Designing an antibody Fv against an ANME-2 UPF0235 protein

The surface covered by the binder lay mainly along the target's C-terminal helix and the short tail after it, together with the end of a neighbouring helix. It offered a hydrophobic patch of leucine, valine, phenylalanine and methionine, ringed by lysines and acidic side chains. The target was UPF0235 protein C00003105_00029, from the unclassified ANME-2 cluster.

Target sequence: MTITDAVKKSSNGVIIDLEVIPESKNVKIISGYNPWRKRITVKLTQPPQKGKANKQLINELSKILMVSESDITLISGQTSHKKTVLIKGMDVKQVLDLLKVFCYE

Starting Fv: VH: EVQLVQSGAEVKKPGESLKISCKGSGYSLTDDAIGWVRQMPGKGLEWMGVILPGWSKARYSPSFQGQVTISADKSISTAYLQWSSLKASDTAMYYCARTDLSDDDEGYNHAFDVWGKGTTVTVSS VL: QSVLTQPPSASGTPGQRVTISCSGSSSNIGISNVYWYQQLPGTAPKLFIYRNNERPSGVPDRFSGSKSGTSASLAISGLRSEDEADYYCAALDHSQITYVFGTGTKVTVL

This is the structural model for those sequences.
């Protein structure tokens, strides 16, 4: 089972397809993988309302990927658990390597 | 056989700079994460930080952020640990260790499966 | 800096079983795999256990690991004199995105 199908090259950088579980006890950026939807499951502690989970997602990804929050854009799923983010200034290998080192188990 | 070859022992005075090296032998480091680990005399292991040598950035333990610089030159398969101004408290053994990122994506990515033999750094007046 | 807590020492006679505990938190051992390293006197550490309970090639099967909740354990069955070493647990801490070692346990063979 591999997360590589959820991390794709885009003309503007790298896109990551996510499935967010808000209001969890702990943050876990890779808590699982949905092979049917090809989405990385992410646990967040913030509620989904008023963009709080979205803000936490961007913040946590910026820490793991070592980029500024301004380099991360939520390009779909503003109000959905199925989210897609764009990461500027990175390639797919760089994103996957950081996820492997700091998240994926 | 994968090996990490570290530079030789160093004896320095407080205030001097130092850059020690960790060279991958028999392979390219571009598919590895290289960590640095301090062991003060008679003490345990302390993770200092990590670099992915295909990258320009390193991640540091909070205890070491701003105290050292971790870098790499992927063209010669070498990672570095560097001080701009040594202190007596920097006297320690320094290990580099790698995690293989090339094939396996299940749990092995956090293991340090290959270690250098260490570089002894002694800082004294 | 986060640290995993281990007893400073453990001892046994040859042939006995020795266990080493490793206590962490919900942000590290609670959600991360645990790794164990052996350090023989005067040498670099060596990976002995990865992914909580798996052994690299060349590590004897008398070494075993386990994990429950926010704690982990290394067991050495059939203790031998060559097992006299320092042992360190380690895990990724997700709250600070750092790798953390345990405080270390010196195993003495009596």
């Amino acid at each position: 089972m591999t997360i590589t199908d959820a991390v794709k090259k885009s003309s503007n950088g790298v896109i990551i397809d996510l499935e967010v579980i808000p209001e969890s006890k702990n943050v876990k950026i890779i808590s699982g993988y949905n092979p049917w939807r090809k989405r990385i499951t992410v646990k967040l502690t913030q509620p989904p309302q008023k963009g709080k989970a979205n803000k936490q997602l961007i913040n946590e990804l910026s820490k793991i990927l070592m980029v500024s929050e301004s380099d991360i854009t939520l390009i779909s799923g503003q109000t959905s658990h199925k989210k897609t983010v764009l990461i500027k200034g990175m390639d797919v290998k760089q994103v996957l390597d950081l996820l492997k080192v700091f998240c994926y188990e | 056989e994968v090996q990490l070859v570290q530079s030789g022992a160093e004896v320095k005075k407080p205030g001097e700079s130092l850059k020690i090296s960790c060279k991958g032998s028999g392979y390219s480091l571009t598919d590895d994460a290289i960590g640095w680990v301090r062991q003060m005399p008679g003490k345990g292991l302390e993770w200092m930080g990590v670099i992915l040598p295909g990258w320009s950035k390193a991640r540091y333990s909070p205890s070491f952020q701003g105290q050292v610089t971790i870098s790499a030159d992927k063209s010669i398969s070498t990672a570095y640990l560097q001080w701009s101004s040594l202190k007596a408290s920097d006297t320690a053994m320094y290990y580099c260790a790698r995690t293989d990122l090339s094939d396996d994506d299940e749990g092995y990515n956090h293991a340090f499966d290959v270690w250098g033999k260490g570089t002894t750094v002694t800082v004294s007046s | 800096q986060s640290v995993l807590t281990q007893p400073p020492s453990a001892s046994g006679t040859p042939g006995q079983r020795v266990t080493i505990s490793c206590s962490g938190s919900s942000s590290n051992i609670g959600i991360s795999n645990v790794y164990w390293y052996q350090q023989l006197p005067g040498t670099a550490p060596k990976l002995f256990i990865y992914r909580n309970n798996e052994r690299p090639s060349g590590v004897p099967d008398r070494f075993s690991g386990s994990k429950s909740g926010t704690s982990a354990s290394l067991a050495i069955s059939g203790l031998r004199s060559e097992d006299e070493a320092d042992y360190y647990c380690a895990a990724l801490d997700h709250s600070q995105i750092t790798y953390v070692f345990g405080t270390g346990t010196k195993v003495t063979v009596l």

All structures and outcomes here were computed from models of the interface, not measured. The prefixes H: and L: mark the binder's heavy and light chains, each numbered sequentially, and target residues have no prefix.

At the start, H:L52 and H:L101 lay against the target's helix around D97 and V101, while H:V50, H:R59, L:L92 and L:I97 surrounded F102. A script chose the replacements and made each variant from the best design so far, called the template.

The first variant, H:A58T/H:T99I, was expected to be a stronger binder. Position H:58, in CDR-H2, only grazed M66 before and after, and H:99, in CDR-H3, had no lasting target contact. Nearby, H:W55 left M90 and L98 for K93 and a hydrogen bond to D97. The benefit may have been indirect, since the replaced residues' own contacts did not explain it. This became the template.

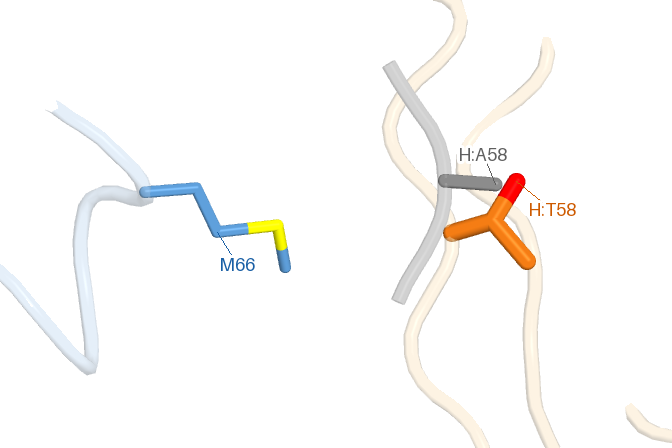
H:A58T is shown near M66, with the old side chain gray, the new one orange and the target blue. Each close-up shows one of several predicted models, with close polar atoms joined by dashes; only those that persist from model to model count as bonds in the text.

H:L52Y/H:Y108I/L:S32R/L:I97P was predicted to destabilize the complex. The leucine at H:52 had spanned D97, L98, V101 and F102, whereas tyrosine reached only M66 and F102. Proline at L:97 gave up K63 and I64, L:R32 lacked the serine's hydrogen bond to E105, and H:I108 exchanged Y104 for V101. Poorer coverage of the hydrophobic patch was a plausible cause, and the template stayed.

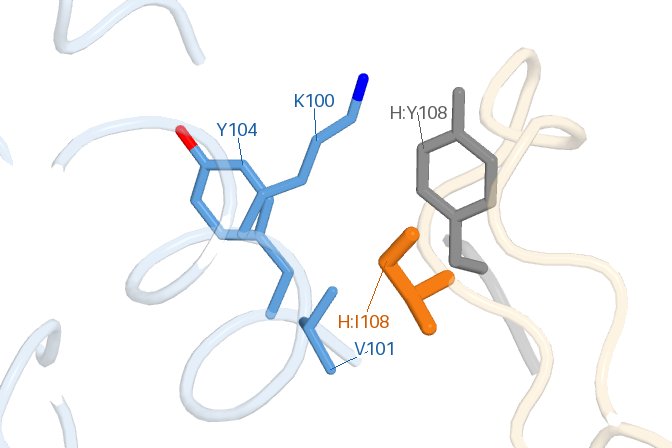
H:Y108I is shown with K100, V101 and Y104, the old binder laid onto the new pose.

Next came H:R59G/L:I31F/L:I97V, expected to reduce affinity sharply. In the template, H:R59 hydrogen-bonded to the K63 backbone and rested on M66 and F102, L:I97 covered K63, I64 and F102, and L:I31 met K28. The variant could not be placed reliably on the target and was dropped. Shrinking the side chains around F102 may have left it poorly enclosed.

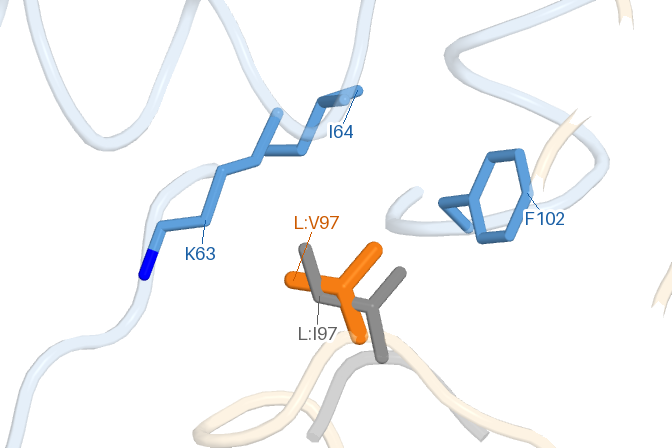
L:I97V is shown with K63, I64 and F102.

H:L52R/H:L101I/H:G107L/L:I31N was expected to be a much weaker binder. No dependable bound structure emerged, so its contacts were unknown. Arginine at H:52 would have brought a charge to where leucine met L98, V101 and F102, and a beta-branched residue at H:101 might have fitted the helix less well. None of these replacements was kept.

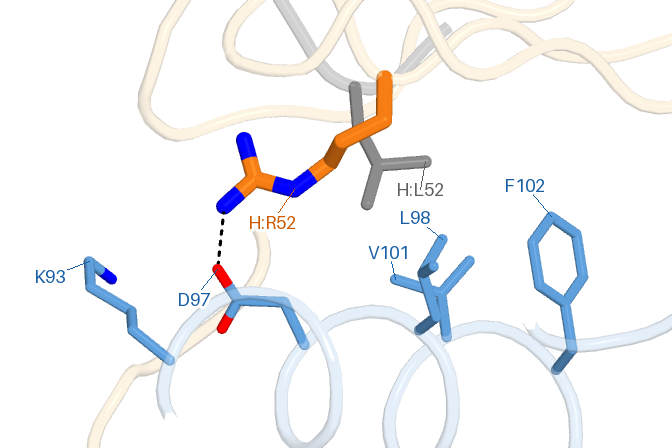
H:L52R appears beside D97, L98, V101 and F102.

The pair H:W55Y/H:D103R was predicted to stabilize the complex. Tryptophan in CDR-H2 had lain across D91, K93, Q94 and D97. Tyrosine covered less, but kept a hydrogen bond to D97 and added one to K93, as a hydroxyl can on such a polar edge. Position H:103 hardly reached K100 with either charge, although H:N109 in the same loop gained contacts with K100 and Y104. Either replacement could have been responsible, and both went forward.

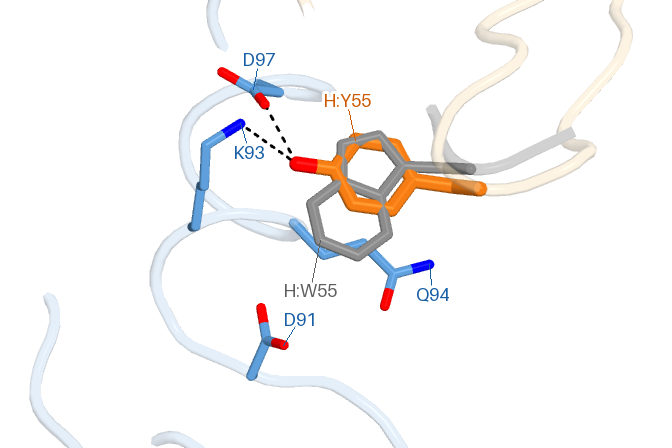
H:W55Y is shown with D91, K93, Q94 and D97.

H:R59D/L:L92Y was expected to reduce affinity greatly. Aspartate still touched M66 and F102, but could not donate the arginine's hydrogen bonds to the backbone of K63 and I64. Carbonyls exposed at a helix end generally favor a positive neighbour over a negative one. L:Y92 gained a hydrogen bond to the F102 backbone, but nearby L:I97 lost its packing. The template was retained.

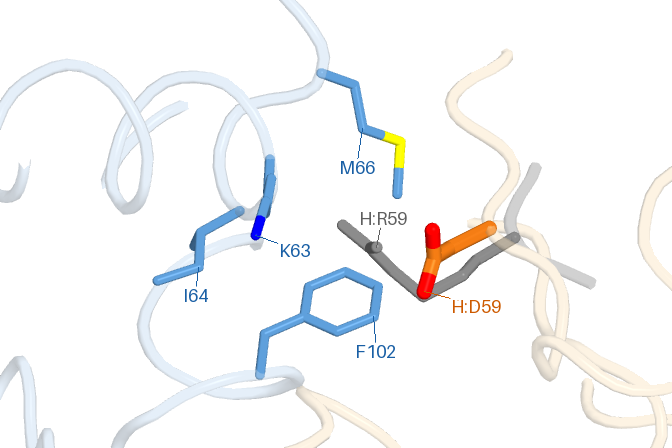
H:R59D is drawn with K63, I64, M66 and F102.

With H:G107D/H:H110R/L:Y99D, the Fv was expected to be a stronger binder. Histidine at H:110, in CDR-H3, had engaged K100, V101 and E105, while arginine kept only the hydrogen bond to the V101 backbone. Neither new aspartate made steady contact. Elsewhere, H:A33 settled on V101, H:E106 reached M1 and L:H94 met K28, though other contacts disappeared. The contacts gave no clear explanation, but this became the template.

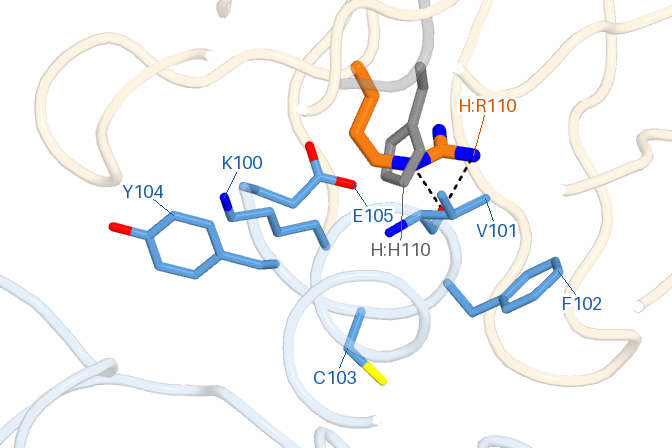
H:H110R is shown along the target stretch from K100 to E105.

H:L52F/L:S26Q/L:I31V/L:I97E was predicted to destabilize the complex severely. Glutamate at L:97, in CDR-L3, lost the isoleucine's packing on K63 and F102 and sat near E60, where like charges probably repelled. Phenylalanine at H:52 kept the hydrophobic contacts but lost D97, and the CDR-L1 replacements altered peripheral contacts at N26 and K28. The variant was set aside.

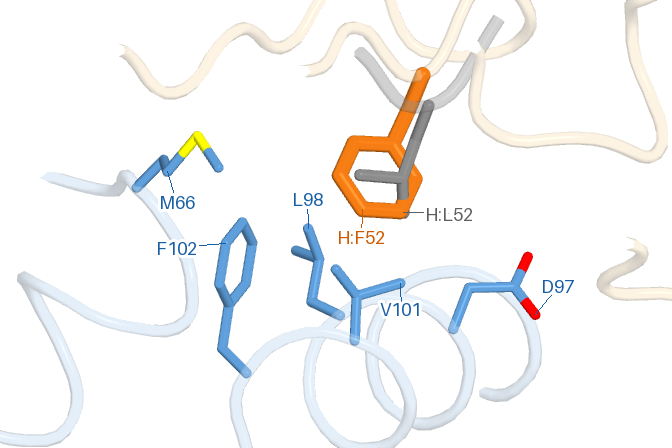
H:L52F appears with M66, D97, L98, V101 and F102.

H:Y108M/L:I97E was expected to be a far weaker binder. This time the glutamate formed a salt bridge with K63, yet it again left F102. Methionine at H:108 lost the tyrosine's hold on K100 and Y104. An ion pair apparently could not make up for these losses, and the template stood.

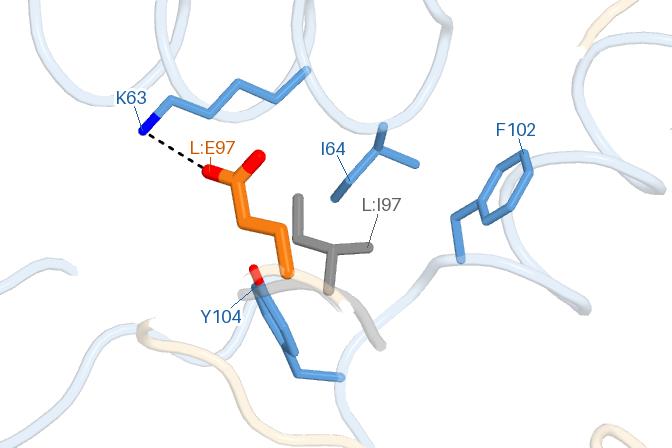
L:I97E is shown with K63, I64, F102 and Y104.

The replacements H:Y55L/H:R59M were expected to reduce affinity. Leucine touched Q94 and L98 but lacked the tyrosine's hydrogen bonds to K93 and D97. Methionine preserved the arginine's packing on M66 and F102 without its bond to the K63 backbone. Hydrophobic contact alone seemed insufficient at one or both sites, and neither replacement went forward.

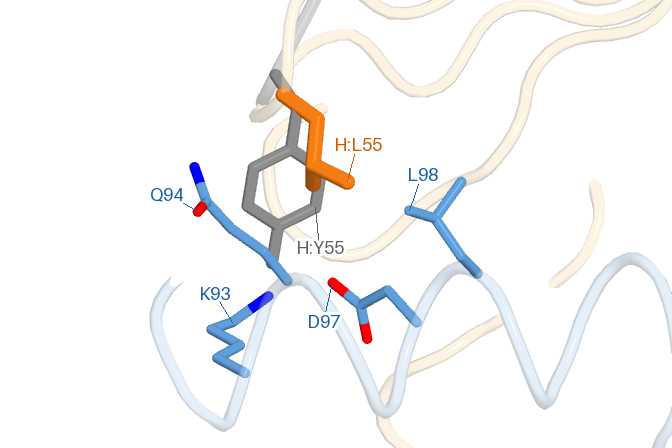
H:Y55L is drawn beside K93, Q94, D97 and L98.

H:V50S/H:L101K/H:R110Y was predicted to destabilize the complex greatly. The old residues had all engaged the central patch, H:V50 at F102 and the others at V101. The variant yielded no trustworthy binding mode and was discarded. Putting polar and charged groups in place of aliphatic ones probably suited this patch poorly.

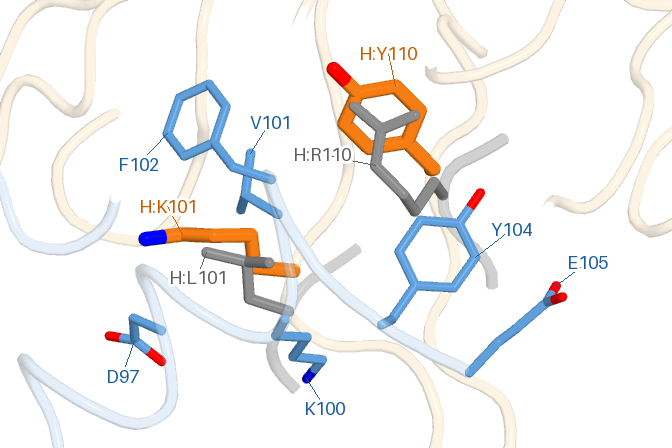
H:L101K/H:R110Y is shown with D97, K100, V101, F102, Y104 and E105.

H:T58I/L:N33Q was expected to leave affinity about the same. Position H:58 remained at the fringe of M66. Glutamine at L:33, in CDR-L1, kept the packing on E105 and the hydrogen bond from its own backbone, which needs no particular side chain. The template did not change.

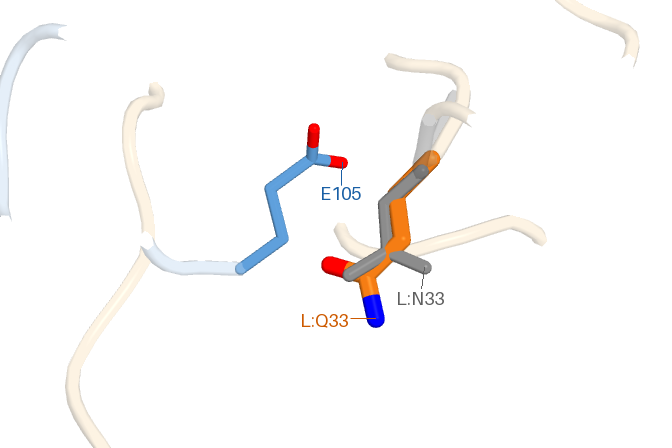
L:N33Q appears next to E105.

H:T30A/H:D31S/H:R110F/L:I97M was expected to be a much weaker binder. It removed the acid that paired with K93, the arginine that bonded to the V101 backbone and the isoleucine that lay on K63 and F102. Without a reliable model of the complex, these losses could not be weighed against each other. The variant was not kept.

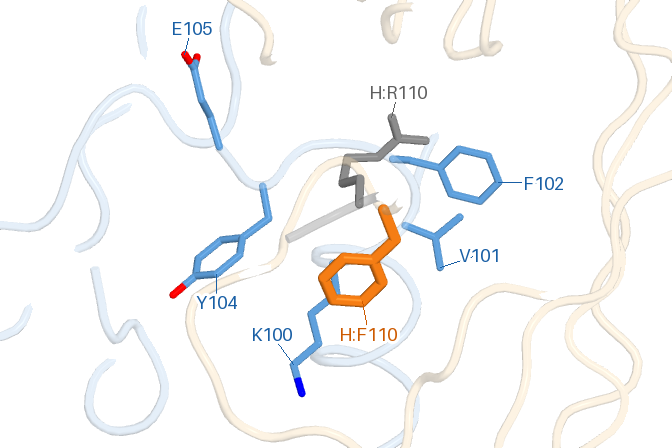
H:R110F is shown with K100, V101, F102, Y104 and E105.

H:D32S/H:G54A/L:H94R/L:T98I was expected to enhance affinity. Histidine at L:94 had rested on K28, whereas the longer arginine hydrogen-bonded to the backbone of C103. The other replaced positions had no lasting target contact, but L:L92 regained F102 and L:I97 regained I64. This suggested a better seated CDR-L3, although no single replacement could be credited. All four entered the template.

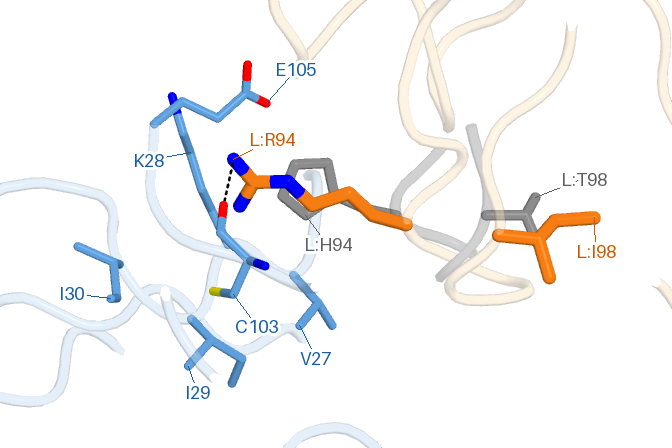
L:H94R/L:T98I is drawn with V27 to I30, C103 and E105.

For H:Y55W/H:Y108F, the predicted stability of the complex was essentially unchanged. Tryptophan kept a hydrogen bond to D97 and extended to D91 and K93. Phenylalanine lost the tyrosine's bond to the K100 backbone but lay against both K100 and Y104, so the ring may have mattered more than the hydroxyl. The template remained.

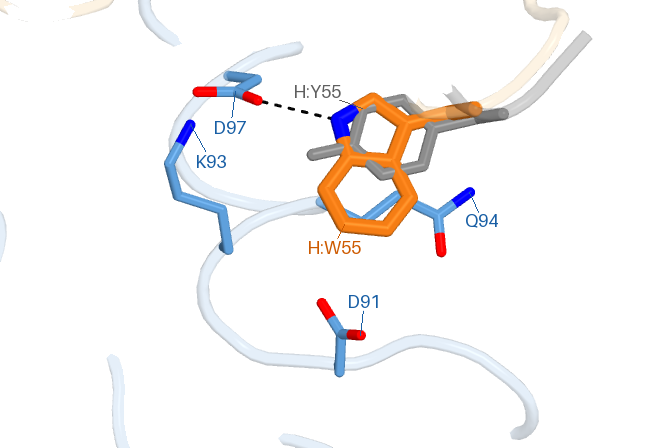
H:Y55W is shown beside D91, K93, Q94 and D97.

H:Y55S/H:Y108F was expected to bind about as well as the template. Serine touched only Q94 and lost the bond to D97, while H:F108 again met K100 and Y104. H:T30 and H:D31 gained a hydrogen bond and a salt bridge to K93, perhaps in compensation. A ring at H:55 thus appeared dispensable, though the variant was not adopted.

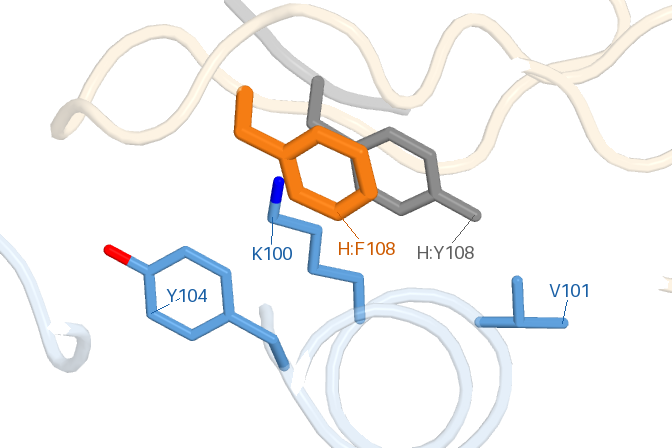
H:Y108F appears with K100, V101 and Y104.

The best design overall came from the fourteenth variant and was expected to be a far stronger binder than the start. It carried H:D32S/H:G54A/H:W55Y/H:A58T/H:T99I/H:D103R/H:G107D/H:H110R and L:H94R/L:T98I/L:Y99D.

Final Fv: VH: EVQLVQSGAEVKKPGESLKISCKGSGYSLTDSAIGWVRQMPGKGLEWMGVILPAYSKTRYSPSFQGQVTISADKSISTAYLQWSSLKASDTAMYYCARIDLSRDDEDYNRAFDVWGKGTTVTVSS VL: QSVLTQPPSASGTPGQRVTISCSGSSSNIGISNVYWYQQLPGTAPKLFIYRNNERPSGVPDRFSGSKSGTSASLAISGLRSEDEADYYCAALDRSQIIDVFGTGTKVTVL

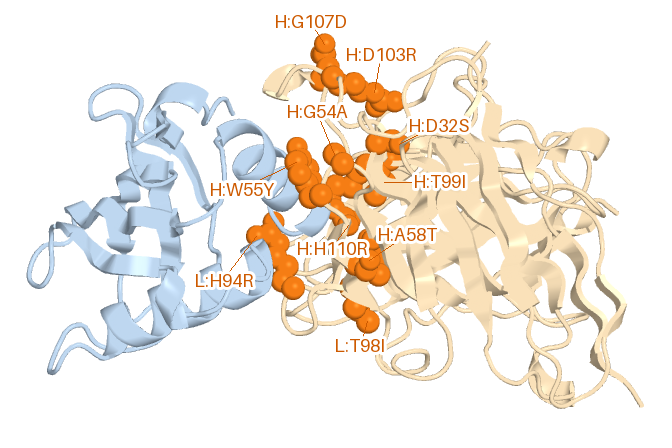
The final complex is shown with the target pale blue, the binder pale orange and the side chains that differ from the start as orange spheres.

Taken together, the predictions favored aliphatic side chains over the target's hydrophobic patch: H:V50, L:L92 and L:I97 around F102, H:L101 on V101, and H:L52 spanning both. At the rim they favored arginines that could hydrogen-bond to the target's backbone, with H:R59 at K63, H:R110 at V101 and L:R94 at C103. An aromatic ring at H:108 seemed to suit K100, while H:55, H:58 and L:33 allowed some variety.

Because replacements always came in groups, each of these preferences remained an inference. The predictions argued against charged or bulkier residues at H:52, polar groups over V101 and F102, and giving up the arginine at H:59. They also disfavored every variant that replaced L:I97, even one in which glutamate gained a salt bridge.